Side-chain changes in a minibinder against a clostridial XRE family regulator

The target was an XRE family transcriptional regulator from Clostridia, or possibly one domain of it. The site lay mainly along two helical stretches in the latter part of the chain, where hydrophobic and small side chains sit among charged ones.

Target sequence: MTIGEKIKYCRKQIGITQDKLAELTGIHPVSIRKYETNKMQPQPPQLEKIAAALGVSYNALNGSDTAGLRLKTVGDLMGVLMVLCNSGILQISGERGEDNLLKEETVSIQFNPILSSYLKFGYTTRGKAHTLSLQDILLNIKSYKVLNDLLKWEKMNFIYHSALKSAGENPNEATQAAIDEIAETKEQVELELQKSQILLDTSNGVKVKVNPNSLK

The binder was a 93-residue miniprotein that faced this site with its first two helices.

Starting binder sequence: SYLEKLEEFMSKIIDIVIEDLTEERGMEEDSPSFQNFMTFAIDVLMEKFFPNYDDDTKVDVLIKLMKKFPHLRDVFEDVFDDLGLYDLYEEKQ

Structure prediction before any mutation:
């Protein structure tokens, strides 16, 4: 993510406008818009003001390292949970009653299924099953790029199937060309995953397979 | 026209995406999850359906879609930003 993308992301997470961020920082609204669209880069003094206004550390915006997160209150932890759900990493799950509301005794939070096919939750040794701790599951993640590509693929797949539903059985020339462009974009993400030794099996739902063999 | 066919098809896709996000995934339309997904979807559809059209035409398409989906105004404003069309959009208001 660019600095501008991080600013926009954090601003939307706390639910404020660009004008409100400009007011809080004392930075001109035009400059805030240019920062968020990557048309201009904030200098360190501006970035410090933006970080303070967004309630994040300077390094959360300026670096790839997020070691400066402060998670001391229940509110901080619920904020992280909200970000994880909004990013598509986690989702709320459960059974729905007759009113179409989730039954409270069945509510859970789970990984997005496309990610849970990729993550390793346990192993078997000599016929005994072992479940990994959450810490070990997270430490076993080999590539955050793969996680992002899996989430992107899922969104593209959703859009592709929505396009197929919209087109029906006999699409006109313009409609078919548009479907083909969406399909090509989805295939490009599949090729990126293949570069990381990841194959997608869609024969019975979407499952992630790591290619165990191949450096050719 | 070819352009009108693409506009209509995009509108149908947006309808289905809204329905699937709200009905099947249980998202509220004012939630950040819904807003972010719709922004992503419309960004992608604009880039793939209209790559060879000028910026004036792209803005006109988005304005027509905004009129059809007025409850998605914030989403469309983010799309204008993402595609670098916001200044031209403001000029046409």
């Amino acid at each position: 993510m660019t600095i501008g993308e991080k600013i926009k992301y954090c601003r939307k997470q706390i639910g404020i406008t660009q004008d409100k961020l400009a007011e809080l920082t004392g930075i001109h609204p035009v400059s805030i818009r240019k920062y968020e669209t990557n048309k201009m880069q904030p200098q360190p003094p501006q970035l410090e003001k933006i970080a303070a206004a967004l309630g994040v550390s300077y390094n959360a915006l300026n670096g790839s390292d997020t070691a400066g997160l402060r998670l001391k209150t229940v509110g901080d932890l619920m904020g992280v949970l909200m970000v994880l759900c909004n990013s598509g990493i986690l989702q709320i799950s459960g059974e729905r009653g007759e009113d179409n509301l989730l039954k409270e005794e069945t509510v859970s939070i789970q990984f997005n299924p496309i990610l849970s096919s990729y993550l390793k939750f346990g192993y078997t040794t000599r016929g005994k099953a072992h479940t990994l701790s959450l810490q070990d599951i997270l430490l076993n993640i080999k590539s955050y790029k793969v996680l992002n590509d899996l989430l992107k693929w899922e969104k593209m797949n959703f859009i592709y199937h929505s396009a197929l539903k919209s087109a029906g059985e006999n699409p006109n020339e313009a409609t078919q060309a548009a479907i083909d462009e969406i399909a090509e974009t989805k295939e490009q993400v599949e090729l990126e995953l293949q570069k990381s030794q990841i194959l997608l099996d869609t024969s019975n739902g979407v499952k992630v397979k790591v290619n165990p063999n191949s450096l050719k | 026209s070819y352009l009108e066919k693409l506009e209509e098809f995009m509108s149908k896709i947006i309808d289905i995406v809204i329905e699937d996000l709200t009905e099947e995934r249980g998202m509220e339309e004012d939630s950040p999850s819904f807003q972010n997904f719709m922004t992503f979807a419309i960004d992608v559809l604009m880039e793939k359906f209209f790559p060879n059209y000028d910026d004036d035409t792209k803005v006109d398409v988005l304005i027509k879609l905004m009129k059809k989906f007025p409850h998605l105004r914030d989403v469309f404003e983010d799309v204008f930003d993402d595609l670098g069309l916001y200044d031209l959009y403001e000029e046409k208001q």

All structures were predicted, and every verdict on binding came from assessing those modelled interfaces, with nothing measured. In each round, changes were made to the best binder so far, called the parent, and judged against it.

Round 1. Lys5 to Glu, Ile13 to Lys and Lys48 to Phe together made the binder far less likely to bind, by the model. In helix 1 of the parent, Lys5 had rested against target Ala174, while Ile13 had touched target Ala163 and made a backbone hydrogen bond to Ser166. In helix 2, Lys48 had hydrogen-bonded to target Thr185. The variant could not be placed reliably on the target. Burying a charge at position 13 may have been costly, but no single change could be blamed.

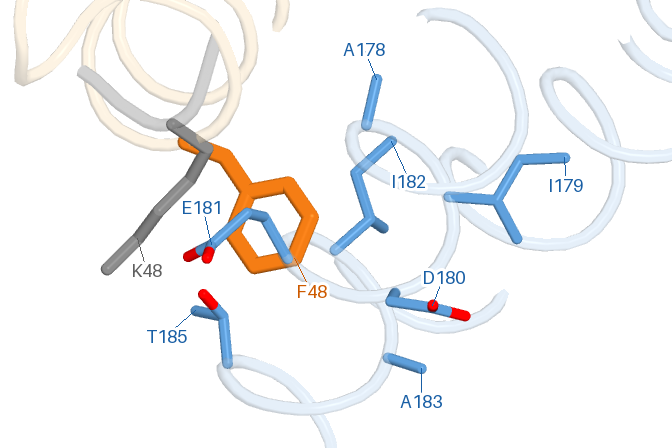
Lys48 to Phe, overlaid on the parent's pose, with the old side chain gray, the new one orange and target residues, including Glu181, Ile182 and Thr185, blue. Here and below, any dashes link polar atoms that lie close in one sampled model; the description keeps to bonds found in a majority of the models.

Round 2. Gln35 to Thr had essentially no predicted effect. Neither side chain at this helix 2 position made a lasting contact with the target, which probably explains the indifference. The parent was kept.

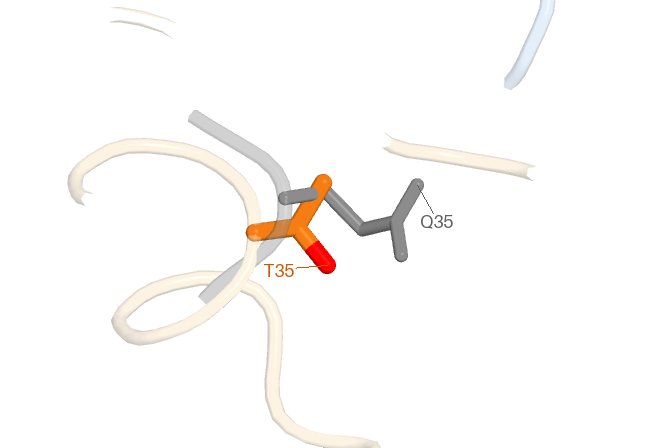
Gln35 to Thr, with no target residue near enough to be drawn.

Round 3. For Ala41 to Ser, the predicted effect was strongly negative. The alanine, in helix 2, had sat against target Ile159, and with serine the model found no dependable binding arrangement. Serine adds only a hydroxyl, but that group is expensive to strip of water unless it finds a hydrogen-bond partner, which an isoleucine side chain cannot supply. The likely lesson was that this spot needed to stay nonpolar.

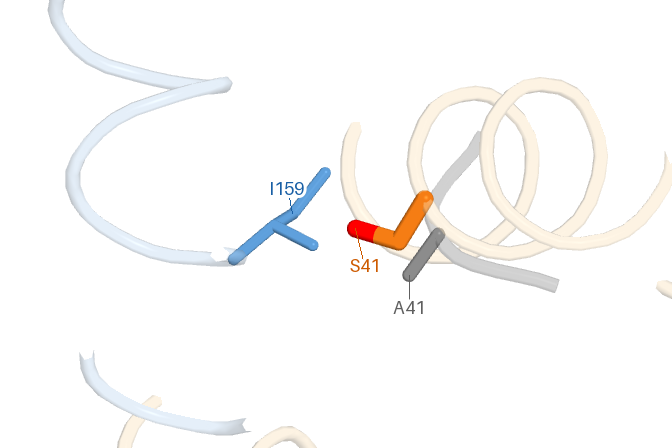
Ala41 to Ser beside target Ile159.

Round 4. Ser33 to Asn left the design less likely to bind, by the model. The serine, early in helix 2, had hydrogen-bonded to target Asn86, and the asparagine bonded to that residue's backbone. Since a hydrogen bond survived, the contacts did not readily explain the loss. The starting design remained the parent.

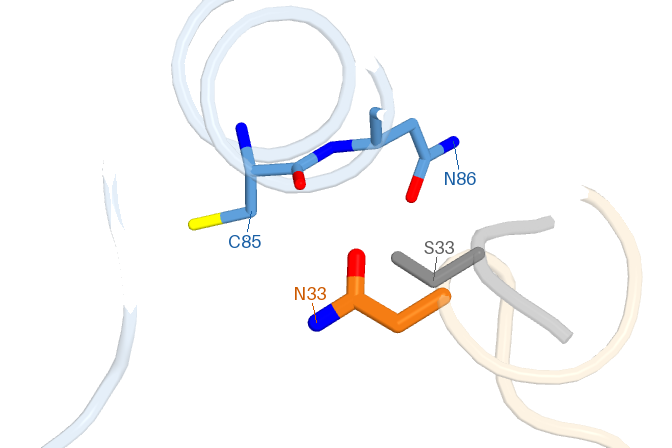
Ser33 to Asn near target Cys85 and Asn86.

Round 5. The predicted effect of Phe9 to Ala was positive. The helix 1 ring had lain across target Ala163, Ser166, Ala167, Thr175, Ala178 and Ile179, whereas alanine reached only Thr175. Elsewhere, binder Lys5 left target Ala174, but binder Tyr2 gained target Glu173, binder Asp20 hydrogen-bonded to target Ser162, and binder Glu24 formed a salt bridge with target Lys165. For all its contacts, the ring may have propped the helix away from the surface, so that trimming it allowed a better seat. This variant became the parent.

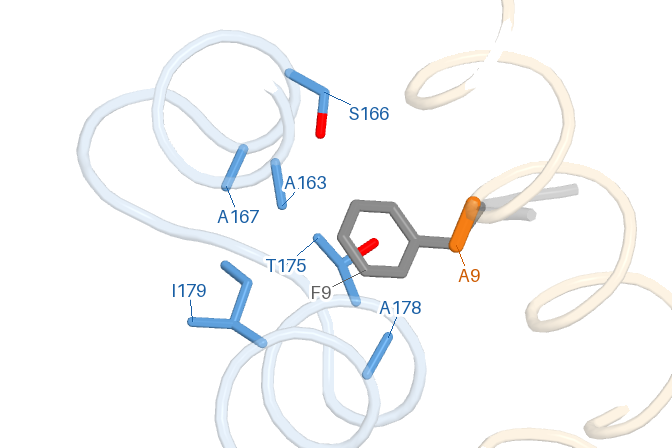
Phe9 to Ala among target Ala163, Ser166, Ala167, Thr175, Ala178 and Ile179.

Round 6. Combining Ile13 to Ala, Glu24 to Asp and Phe40 to Leu had a large negative predicted effect. Ile13 had contacted target Ala163, Glu24 had paired with target Lys165, and Phe40, in helix 2, had covered target Lys152, Lys155, Met156 and Ile159. With all three side chains made smaller, no trustworthy complex emerged. Loss of hydrophobic packing on both helices was a plausible cause, although the round did not separate the changes.

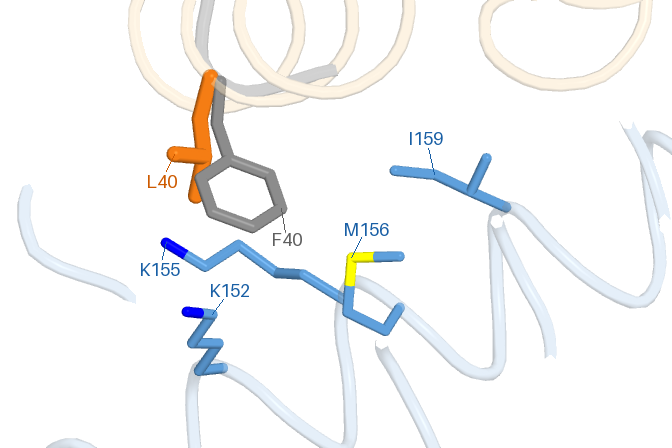
Phe40 to Leu, overlaid on the parent's pose, with target Lys152, Lys155, Met156 and Ile159.

Round 7. With Leu6 to Asn, the design was about as likely to bind as its parent, by the model. Leucine had leaned on target Ala174, which asparagine only grazed. Binder Tyr2 lost target Glu173 and Ala174, and binder Lys48 lost its packing against target Thr185, while binder Phe49 picked up Ala174. The start of helix 1 could apparently loosen at little cost. The change was not kept.

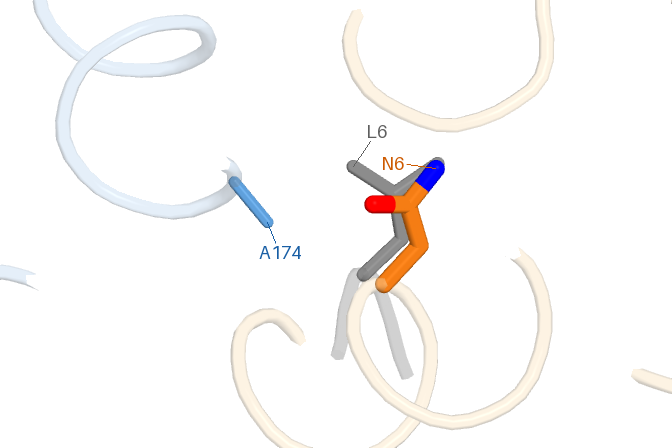
Leu6 to Asn next to target Ala174.

Round 8. Ile16 to Glu, Asp20 to Tyr and Glu28 to Trp had a negative predicted effect as a group. In helix 1, Glu16 gained a salt bridge to target Lys165 but did not reach Ser166. Tyr20 stayed against target Phe158 while giving up the aspartate's bonds to Ser162 and Lys165. In the binder's loop, Trp28 traded a salt bridge with target Arg96 for packing against target Ile92, Ser93, Gly94, Arg96 and Leu102. The binder shifted, its Val17 replacing its Leu21 on target Phe158 and its Glu24 parting from target Lys165. The added packing seemingly failed to repay the disturbed polar network, and the parent stood.

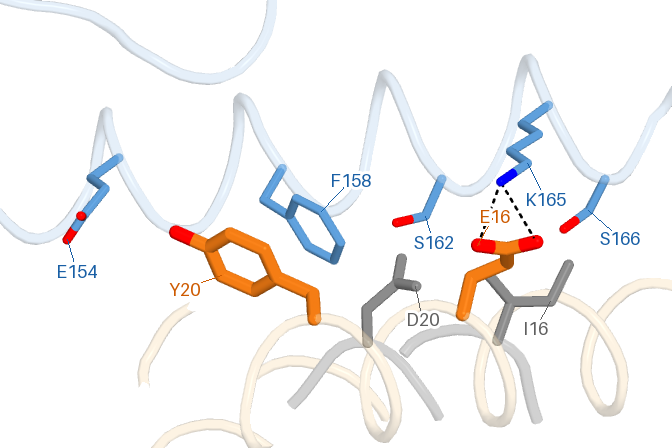
Ile16 to Glu and Asp20 to Tyr with target Glu154, Phe158, Ser162, Lys165 and Ser166.

Round 9. Tyr2 to Phe was neutral in the prediction. Both rings lay against target Glu173 and Ala174, suggesting that the hydroxyl added little at this tip of helix 1. Tyrosine stayed.

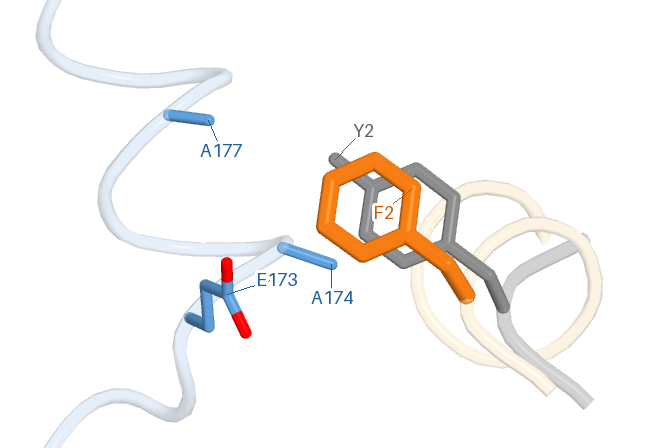
Tyr2 to Phe near target Glu173, Ala174 and Ala177.

Round 10. By the model, Arg25 to His made binding less likely. At the end of helix 1, arginine had lain against target Phe158 and formed a salt bridge with Glu154. Histidine kept only the Phe158 contact, the binder moved, and its Ser33 lost a hydrogen bond to the backbone of target Cys85. A short, rigid ring may have fitted less well than a long, flexible chain, so the missing salt bridge need not have been the cause. Arginine was retained.

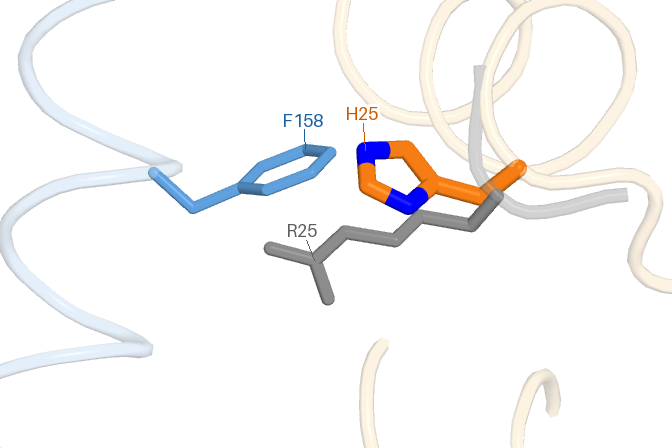
Arg25 to His beside target Phe158, with the parent overlaid on the variant's pose.

Round 11. Ile16 to Thr, Val44 to Phe and Lys48 to Gln together made the binder more likely to bind, by the model. In helix 2, valine had touched only target Met156, but Phe44 extended to Ile159, Ile182 and Thr185 as well. Gln48 exchanged the lysine's contact with target Glu181 for one with Ile182 and hydrogen-bonded to Thr185. Thr16 kept target Ser162 and Lys165 but lost Ser166. Binder Leu45 also gained target Ile159, and binder Tyr2 lost target Glu173. The new ring appeared to fill hydrophobic space between the target helices, though this round alone could not assign credit. All three changes were carried forward.

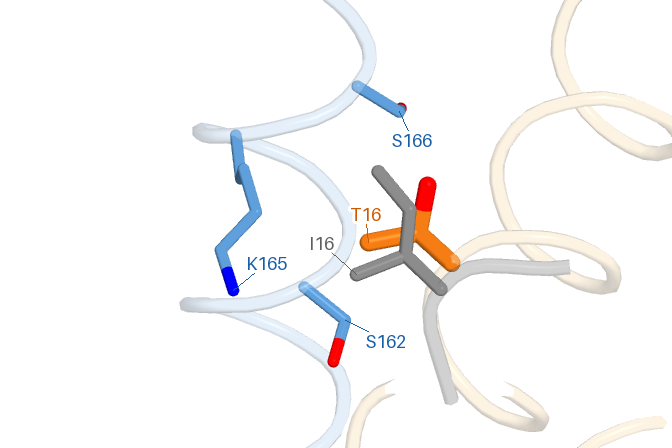
Ile16 to Thr with target Ser162, Lys165 and Ser166.

Round 12. Glu24 to Asp, Arg25 to Lys and Phe37 to Met had no appreciable net effect in the model. Asp24 scarcely reached target Lys165, and Lys25 kept target Phe158 without pairing with Glu154. Met37, in helix 2, covered target Lys155, Phe158 and Ile159 as the ring had. Binder Ser33 gained a hydrogen bond to target Asn86, while binder Asn36 lost one. Both salt bridges looked dispensable, unless the changes offset one another. None was adopted.

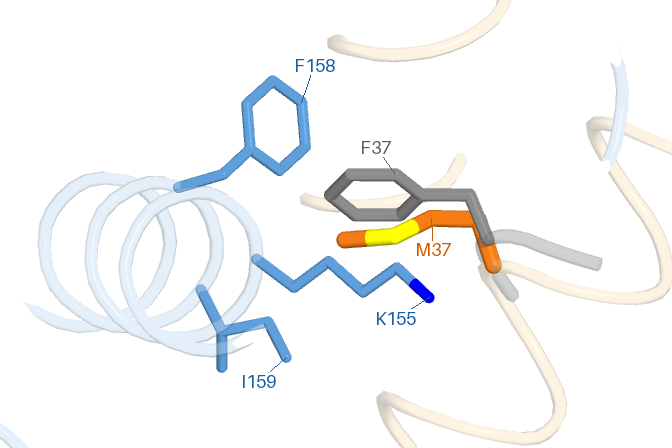
Phe37 to Met against target Lys155, Phe158 and Ile159.

Round 13. Asn36 to Arg left the predicted chance of binding about the same. The helix 2 asparagine had hydrogen-bonded to the backbone of target Asn86, whereas arginine simply rested against that residue. The bond was presumably worth little, and the parent was unchanged.

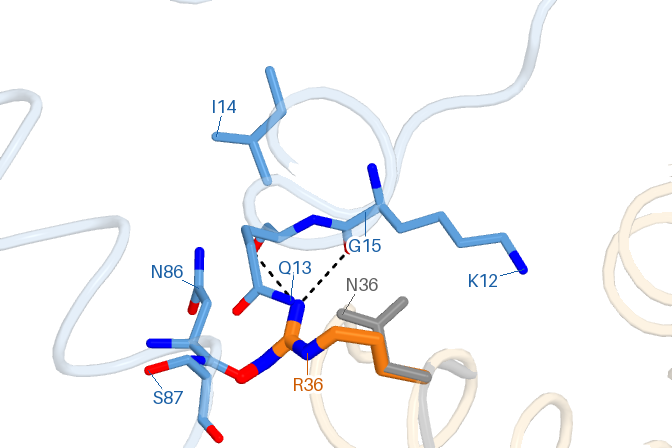
Asn36 to Arg near target Asn86, Ser87 and Lys12 through Gly15, with the parent overlaid on the variant's pose.

Round 14. For Phe37 to Arg, the predicted effect was neutral. Arginine kept the contact with target Lys155, lost Phe158 and Ile159, and formed a salt bridge with Glu154. Binder Ser33 also gained a hydrogen bond to target Asn86. Polar gains may have balanced the lost packing at a position within reach of both kinds of surface. Phenylalanine remained.

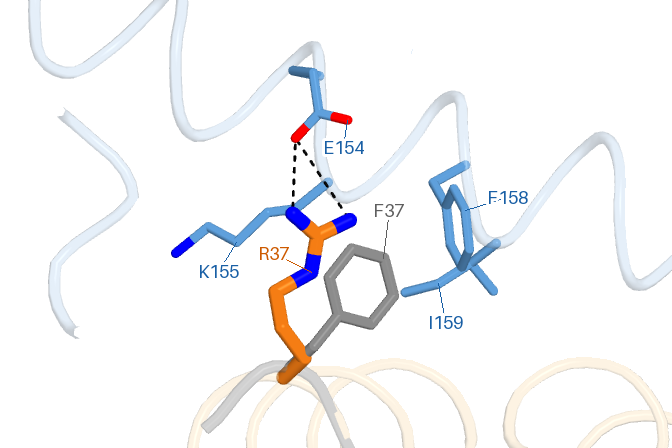
Phe37 to Arg with target Glu154, Lys155, Phe158 and Ile159.

Round 15. Phe49 to Met had a positive predicted effect. Both side chains touched target Ala178 from helix 2, so the direct contact did not explain the gain. However, binder Leu45 now reached target Ile182, and binder Tyr2 regained target Glu173. The slimmer, more flexible methionine may have let the surrounding interface settle. This design became the parent.

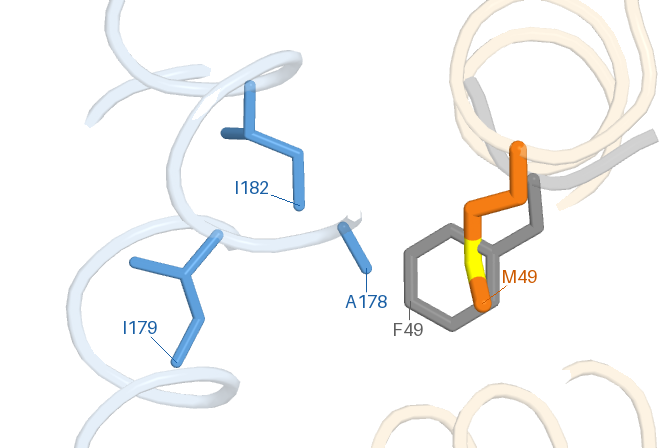
Phe49 to Met near target Ala178, Ile179 and Ile182.

Round 16. Glu24 to Asp, made alone, left binding about equally likely, by the model. The shorter side chain lost the salt bridge to target Lys165 and found no other stable partner. This agreed with round 12 and suggested that the loss in round 6 had come from position 13, position 40 or both. Glutamate was kept.

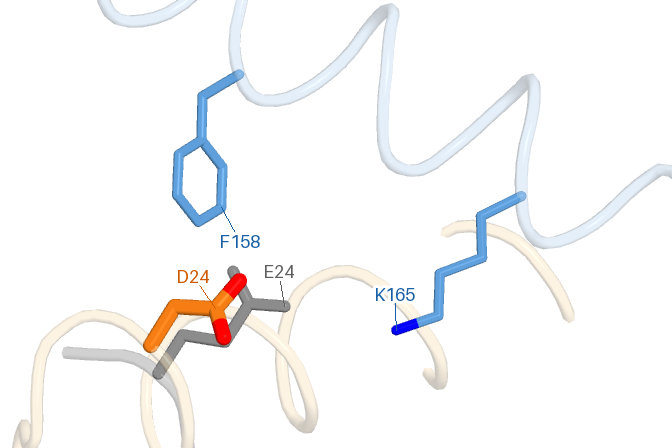
Glu24 to Asp with target Phe158 and Lys165.

Round 17. The predicted effect of Phe44 to Val was negative. Valine held on to target Met156 but could not reach Ile159, Ile182 or Thr185, and binder Gln48 lost its own packing against the latter two. By undoing just one change from round 11, this variant indicated that the ring mattered in itself, probably both by filling space and by supporting its neighbour. The parent stood.

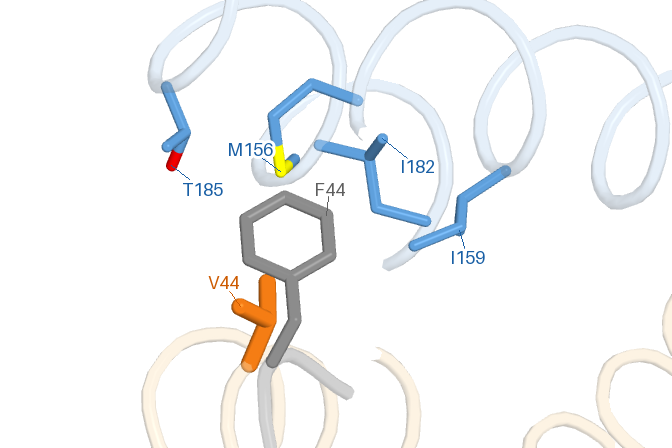
Phe44 to Val among target Met156, Ile159, Ile182 and Thr185.

The best design came from round 15 and carried Phe9 to Ala, Ile16 to Thr, Val44 to Phe, Lys48 to Gln and Phe49 to Met. By the model it was far more likely to bind than the starting design, and its interface was predicted with confidence.

Final binder sequence: SYLEKLEEAMSKIIDTVIEDLTEERGMEEDSPSFQNFMTFAIDFLMEQMFPNYDDDTKVDVLIKLMKKFPHLRDVFEDVFDDLGLYDLYEEKQ

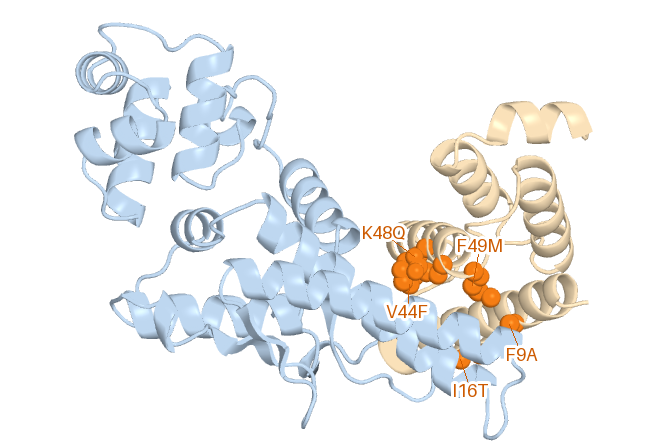
The whole final complex, with the target pale blue, the binder pale orange and the side chains that differ from the start as orange spheres.

The predictions favored a nonpolar face on binder helix 2, laid over target Met156, Ile159 and Ile182. The clearest preferences there were for alanine over serine at 41, a large ring over valine at 44, and methionine over phenylalanine at 49. Binder Phe40, Leu45 and Gln48 completed that face, the last with a hydrogen bond to target Thr185, though none was tested alone. On helix 1, the predictions favored a small residue at 9 and arginine over histidine at 25. Grouped changes also suggested keeping binder Ile13 against target Ala163, and binder Asp20 bonded to target Ser162 and Lys165.

Binder positions 2, 6, 24, 35, 36 and 37 tolerated the substitutions tried. The predictions argued against a hydroxyl at 41, asparagine at 33, bulk at 9 and a small side chain at 44, and less certainly against charging or shrinking Ile13 or shrinking Phe40. Overall they favored matching each side chain to the room available: phenylalanine helped at 44, where there seemed to be space to fill, and hindered at 9, despite its broad contact with the target.